The target is a polyketide cyclase.

Target sequence: MSKLKNNVEKLNALIREGKIREAFEKYYGDDVITQVNGNPPIHGKEANRKREVIFLQEIEKLNNAEINSVTFGGTEDNISMTEWAINIENKEGVKKIIYRVNVQHWKDNKIIDEKIYFCGDQKF

Starting binder: GEERLEELAAKFAAMTPEERQKFVEDIDTDSLKELLAELDAYNEKNNTNSIDLFILMIMVALGERQ

Modelled complex:
């Protein structure tokens, strides 16, 4: 199993277990840049940790997280793309499904760039 | 002990986002560092979304004090 595939499998397992903080802290680089749907990018792990706080405050319960597909690529075997269907219950008790694709660029076993794509009025 | 952390975690989970922010802001740096270590140890056995949120908010506050 390649380093990339192994790292992605471990990252995704943590997310499926609801261990969002551990996934973030273990696999995201200190200088990571993230971007959602072409919005202004967020630079650095500290700024991105603040976004994780917002995410966790919105989610009351993660019921289920399904991986619809995962693809690996890049000239240096350094890009992953994971297609998610994440079933949540928000703080108002409303059940929602988050559909998104995470495109991740890896270096030295850490994510250094992540782009998240989705359509519609989904918040994350 | 563990019962103290469980009561604190339950109190934190019941707070609004604004109350959580103020709660963490009002704790001195050394006490936040001690609480973080306690919560990390507790979380190894009892991982929950609210404990993860608590830990992350402490880490953000400590980072802002640098």
């Amino acid at each position: 199993m390649s380093k990339l595939k192994n790292n992605v499998e471990k990252l995704n397992a943590l997310i499926r277990e609801g261990k969002i903080r551990e996934a973030f802290e273990k696999y995201y680089g200190d200088d990571v840049i993230t971007q959602v749907n072409g919005n202004p990018p967020i630079h650095g792990k500290e700024a991105n940790r603040k976004r994780e706080v917002i995410f966790l405050q919105e989610i009351e319960k993660l019921n289920n997280a399904e991986i619809n597909s995962v693809t690996f690529g890049g000239t240096e075997d350094n890009i992953s793309m994971t297609e998610w269907a994440i079933n949540i219950e928000n703080k108002e008790g409303v059940k929602k499904i988050i559909y998104r694709v995470n495109v991740q660029h890896w270096k030295d076993n850490k994510i250094i760039d992540e782009k998240i794509y989705f359509c519609g009025d989904q918040k994350f | 002990g563990e019962e103290r952390l469980e009561e604190l975690a339950a109190k934190f989970a019941a707070m609004t986002p604004e109350e959580r922010q103020k709660f963490v802001e009002d704790i001195d740096t050394d006490s936040l560092k001690e609480l973080l270590a306690e919560l990390d140890a507790y979380n190894e056995k009892n991982n929950t979304n609210s404990i993860d949120l608590f830990i992350l908010m402490i880490m953000v506050a400590l980072g802002e004090r640098q």

All structures and binding outcomes here are computed predictions, with no experimental support.

## Mutant 1

Q: Binder Leu53, in helix 4, packs against target Val53 and Gln57. True or false: Leu53→Met would boost predicted affinity.

A: False; predicted affinity goes down, and the starting binder remains the parent. Met53 touches target Leu56 and Gln57 but leaves Val53, and binder Arg20 loses its hydrogen bond to Gln57. Branched leucine may fit this patch better than flexible methionine.

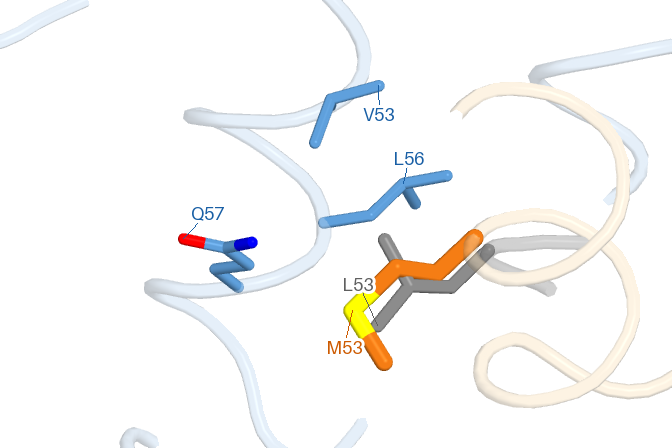
Leu53→Met beside target Val53, Leu56 and Gln57, with the old side chain gray, the new one orange and target residues blue. Here and below, any dashes link polar atoms that lie close in one sampled model; the description keeps to bonds found in a majority of the models.

## Mutant 2

Q: Binder Arg20 hydrogen-bonds to target Gln57, Asp52 forms a salt bridge with target Arg21, and Val60 rests on target Arg49 and Lys50. Do Arg20→Asn, Asp52→Tyr and Val60→Trp together render the modelled binder less effective?

A: Yes, far less effective in the model, so the parent stays. No reliable binding arrangement emerges. Lost polar contacts or crowding by the new rings could be responsible, but no single substitution can be blamed.

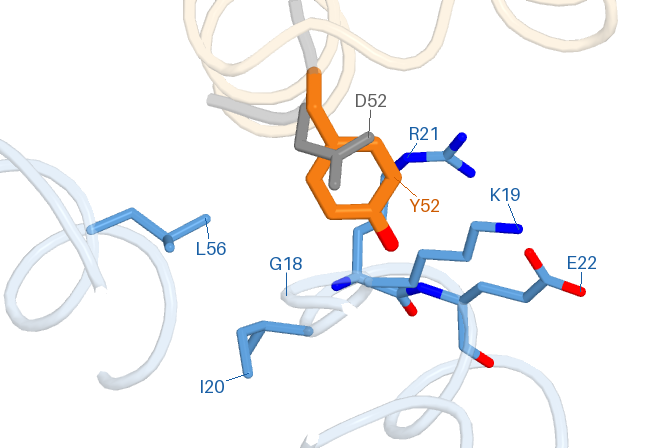
Asp52→Tyr, overlaid on the parent's pose, near target Gly18 to Glu22 and Leu56.

## Mutant 3

Q: Binder Ala9, in helix 1, has no lasting target contact, while Asp52, in helix 4, pairs with target Arg21. Does the variant with Ala9→Ser and Asp52→Gln lose predicted affinity?

A: No, it gains predicted affinity and becomes the parent. Gln52 gives up the salt bridge but hydrogen-bonds to the backbone of target Gly18, Ile20 and Arg21, and packs against Lys19 and Arg21. Its longer amide side chain can both donate and accept hydrogen bonds. Ser9 makes no steady contact, so Gln52 is the likelier cause, though this mutant does not separate them.

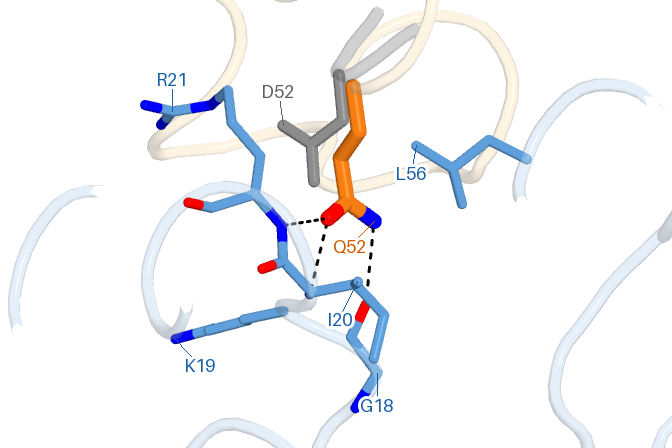
Asp52→Gln beside target Gly18, Lys19, Ile20 and Arg21.

## Mutant 4

Q: Binder Gly63, late in helix 4, only grazes target Glu46. True or false: Gly63→His would raise computed affinity.

A: False; computed affinity stays about level, and the parent is kept. His63 lies against Glu46, but this peripheral contact apparently adds little.

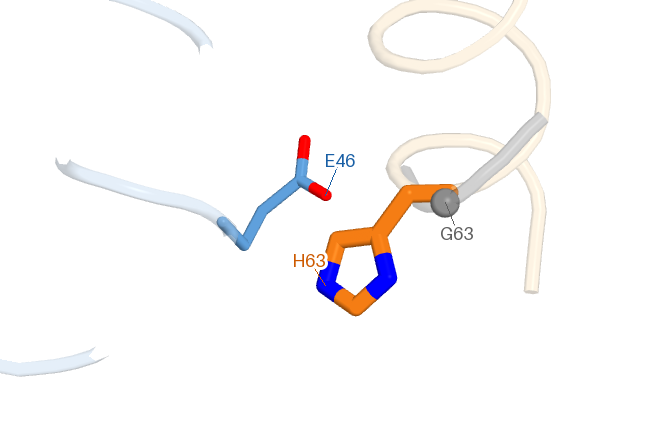
Gly63→His beside target Glu46.

## Mutant 5

Q: Binder Gln52 hydrogen-bonds to the backbone of target Gly18, Ile20 and Arg21. Does Gln52→Arg make the binder less effective in the prediction?

A: Yes, it is predicted to be less effective and is set aside. Arg52 merely leans on target Gly18, and binder Leu56 loses contact with target Arg21. The missing hydrogen bonds probably matter, and a positive charge may be unwelcome near target Lys19 and Arg21.

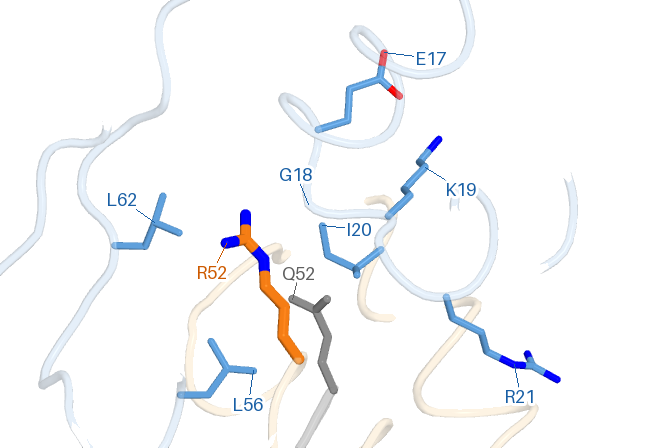
Gln52→Arg near target Glu17 to Arg21.

## Mutant 6

Q: Besides its hydrogen bonds, binder Gln52 packs against target Lys19 and Arg21. Does the Gln52→Tyr variant lose modelled affinity?

A: Yes, modelled affinity is lost, and Gln52 stays. The ring contacts target Ile20, Arg21, Glu52 and Leu56, but the backbone hydrogen bonds vanish and binder Leu56 again leaves Arg21. Broader packing seems a poor substitute for a well-placed amide.

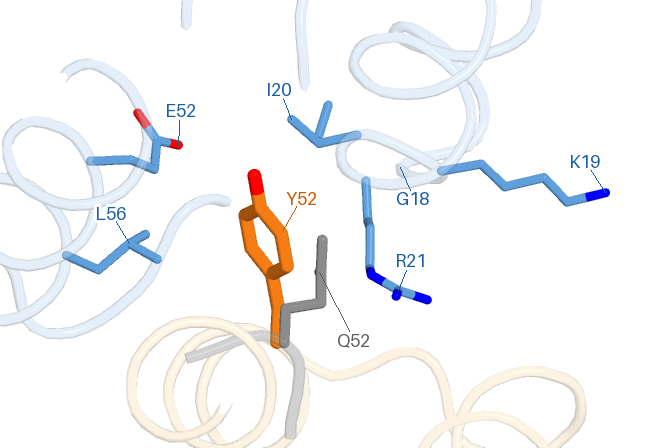
Gln52→Tyr among target Ile20, Arg21, Glu52 and Leu56.

## Mutant 7

Q: Binder Leu53 contacts target Val53, Leu56 and Gln57, binder Met57 covers target Val53, and Gly63 brushes target Glu46. True or false: combining Leu53→Val, Met57→Gln and Gly63→Asp would boost predicted affinity.

A: False; predicted affinity falls, and none is kept. The shorter valine misses target Val53, and the new glutamine hardly reaches it. Asp63 forms a salt bridge with target Arg49 but sits near the like-charged Glu46. Either uncovering Val53 or charge repulsion could explain the decline.

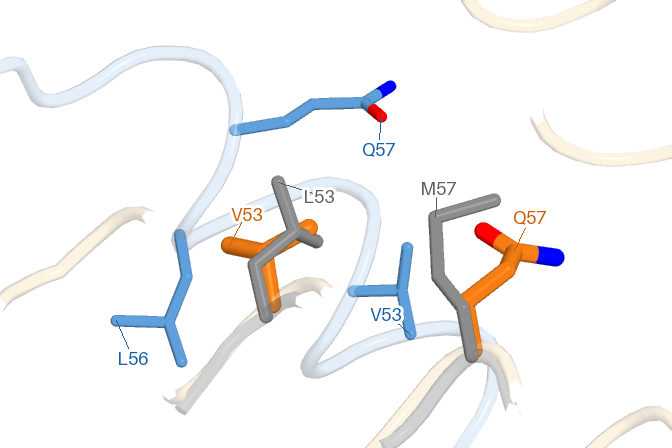
Leu53→Val and Met57→Gln facing target Val53, Leu56 and Gln57.

## Mutant 8

Q: Binder Asn43, in helix 3, scarcely meets target Arg21, while Gln52 bonds to the target backbone there. Do Asn43→Gln and Gln52→Arg render the modelled binder less effective?

A: Yes, less effective in the model, so the parent stands. Both new side chains hydrogen-bond to the backbone of target Gly18, but the bonds to Ile20 and Arg21 are gone, and binder Leu56 leaves target Arg21 and Arg49. Arg52 was already unfavorable alone, and Gln43 does not rescue it.

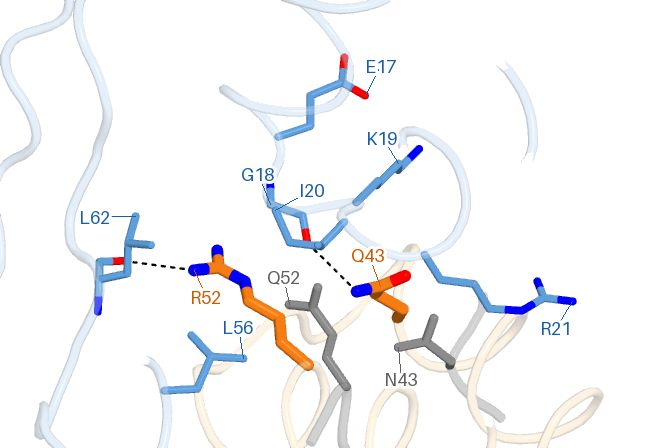
Gln52→Arg and Asn43→Gln near target Glu17 to Arg21.

## Mutant 9

Q: Binder Met59, in helix 4, rests against target Glu25 and Arg49. Does the Met59→Leu variant lose computed affinity?

A: No, computed affinity is roughly preserved, and the parent keeps Met59. Leu59 touches the same residues, and binder Leu56 picks up Glu25. Either nonpolar side chain seems able to cover the carbon stems of these charged residues.

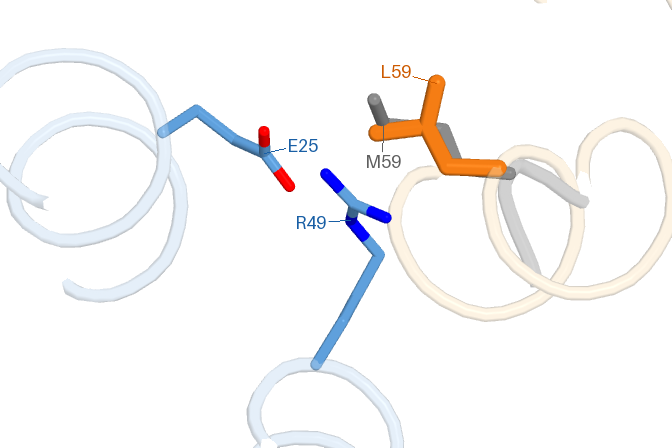
Met59→Leu beside target Glu25 and Arg49.

## Mutant 10

Q: Binder Asn43 makes only glancing contact with target Arg21. True or false: Asn43→Asp would improve predicted affinity.

A: True, predicted affinity goes up, and this mutant becomes the parent. Aspartate is nearly the same size as asparagine but negatively charged, and it forms a salt bridge with Arg21. Turning a marginal contact into a definite one probably explains the gain.

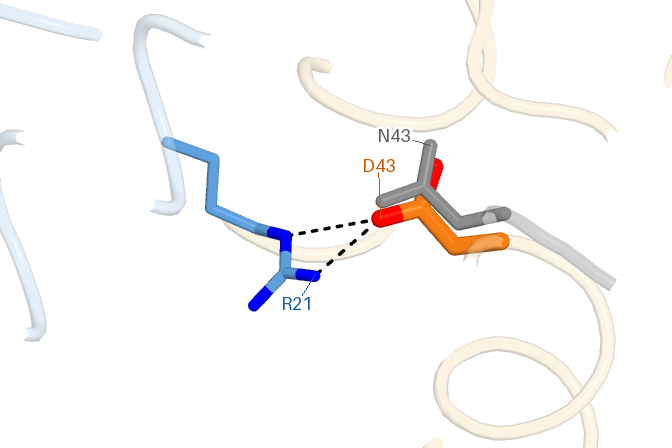
Asn43→Asp beside target Arg21.

## Mutant 11

Q: In the parent carrying Asp43, binder Gly63 still just skims target Glu46. Does Gly63→His make this binder less effective in the prediction?

A: No; it is predicted to be about equally effective, and is not adopted. His63 again settles against Glu46, suggesting room for a ring but little reward for it.

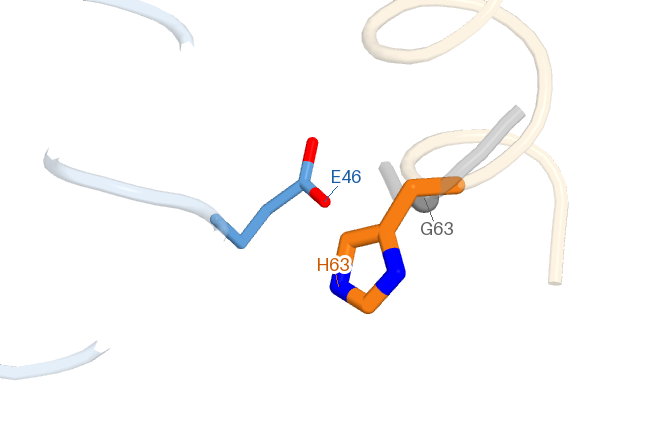
Gly63→His next to target Glu46.

## Mutant 12

Q: Binder Gln52 holds the backbone of target Gly18, Ile20 and Arg21. Does the Gln52→Asp variant, which restores the starting residue, lose predicted affinity?

A: Yes, predicted affinity is lost, so Gln52 stays. Asp52 regains its salt bridge with Arg21 but makes none of the backbone hydrogen bonds. This isolates position 52 and supports glutamine as the source of the gain in mutant 3.

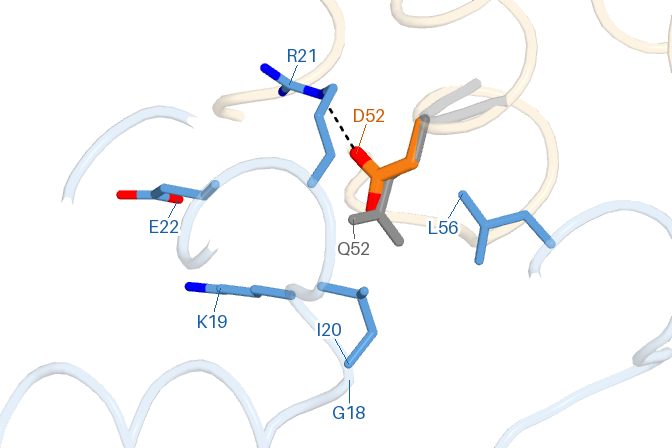
Gln52→Asp near target Gly18 to Glu22.

## Mutant 13

Q: Binder Met57, in helix 4, packs against target Val53. True or false: Met57→Asp would boost modelled affinity.

A: False; modelled affinity drops sharply, and the parent is retained. Asp57 still touches Val53, while binder Pro17 loses contact with target Gln57. Pressing a carboxylate against a nonpolar side chain probably strips away its water without supplying a polar partner.

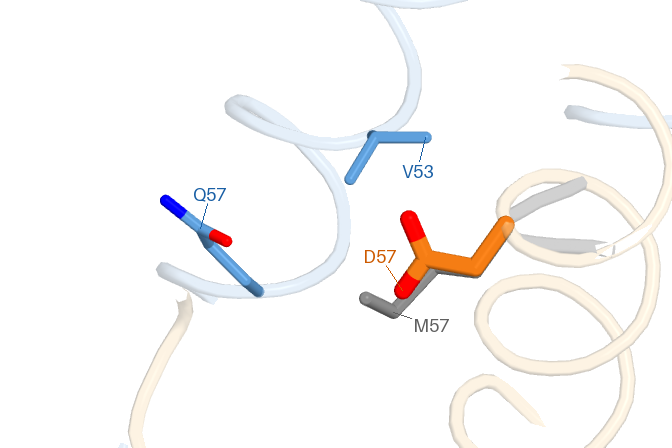
Met57→Asp near target Val53 and Gln57.

## Mutant 14

Q: Binder Asp40 and Asp43, in helix 3, form salt bridges with target Arg21, and Gly63 grazes target Glu46. Do Asp40→Glu, Asp43→Ile and Gly63→His together render the modelled binder less effective?

A: No, more effective in the model, and all three pass into the new parent. Glu40 has no steady target contact, Ile43 packs against Arg21, and His63 meets Glu46. Arginine's long stem and flat head can accept nonpolar packing, which may offset the lost salt bridges. His63 alone changed little, hinting at helix 3, but the credit cannot be assigned to one substitution.

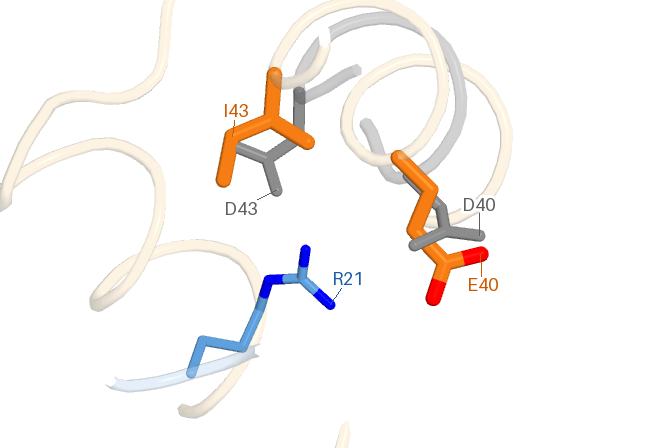
Asp43→Ile and Asp40→Glu with target Arg21.

## Mutant 15

Q: Binder Glu6, in helix 1, makes no persistent target contact. Does the Glu6→Lys variant lose computed affinity?

A: No, computed affinity is essentially preserved, and the parent is unchanged. Lys6 also stays clear of the target, which probably explains why reversing the charge matters so little.

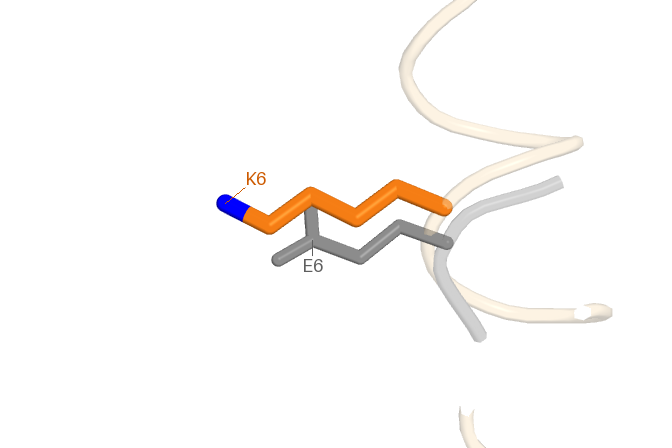
Glu6→Lys, with no target residue close enough to show.

## Mutant 16

Q: Binder Asn49, in helix 4, hydrogen-bonds to the backbone of target Glu60. True or false: Asn49→Ile would raise predicted affinity.

A: True, predicted affinity goes up, and the substitution is kept. Ile49 gives up the hydrogen bond and packs against target Leu56, Ile59, Glu60 and Lys61. Covering this partly nonpolar patch is probably worth more than the polar contact it replaces.

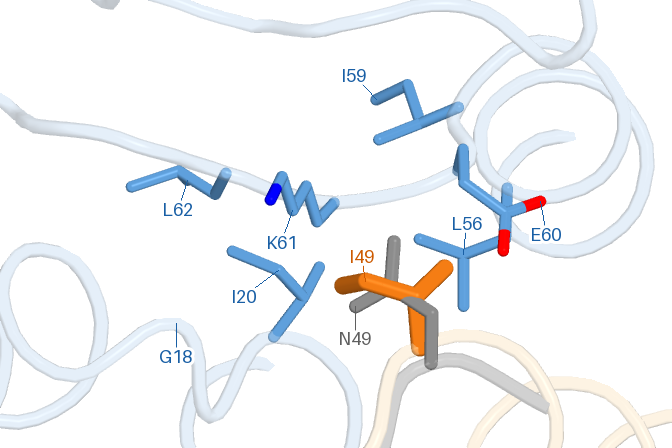
Asn49→Ile among target Leu56, Ile59, Glu60 and Lys61.

## What the predictions favor

Mutant 16 is the best design, with a confidently modelled interface and far better predicted binding than the start. It carries Ala9→Ser, Asp40→Glu, Asn43→Ile, Asn49→Ile, Asp52→Gln and Gly63→His.

Final binder: GEERLEELSAKFAAMTPEERQKFVEDIDTDSLKELLAELEAYIEKNNTISIQLFILMIMVALHERQ

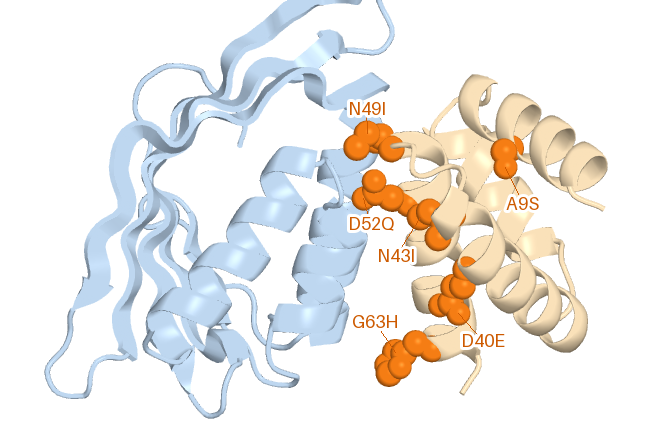
The final complex, with the target pale blue, the binder pale orange and side chains that differ from the start as orange spheres.

Binder helix 4 carries most of the interface. The predictions favor glutamine at position 52, bonding to the backbone of target Gly18, Ile20 and Arg21, and nonpolar side chains around it: Ile49 against target Leu56 and Ile59, and Leu53 and Met57 over target Val53. Position 59 accepts methionine or leucine, while binder position 43 can engage target Arg21 through aspartate or, alongside other substitutions, isoleucine.

Binder Ile55, Leu56 and Val60 pack along target Arg21, Glu25, Arg49 and Lys50, Glu64 pairs with Lys50, and Pro17 and Arg20 in helix 2 meet target Gln57. These contacts are present in the final model, though none is tested alone. The single substitutions at binder positions 6 and 63 make little difference.

The predictions disfavor arginine, tyrosine or aspartate at binder position 52, methionine at 53 and, most strongly among single substitutions, aspartate at 57, where a charge meets the target's nonpolar surface.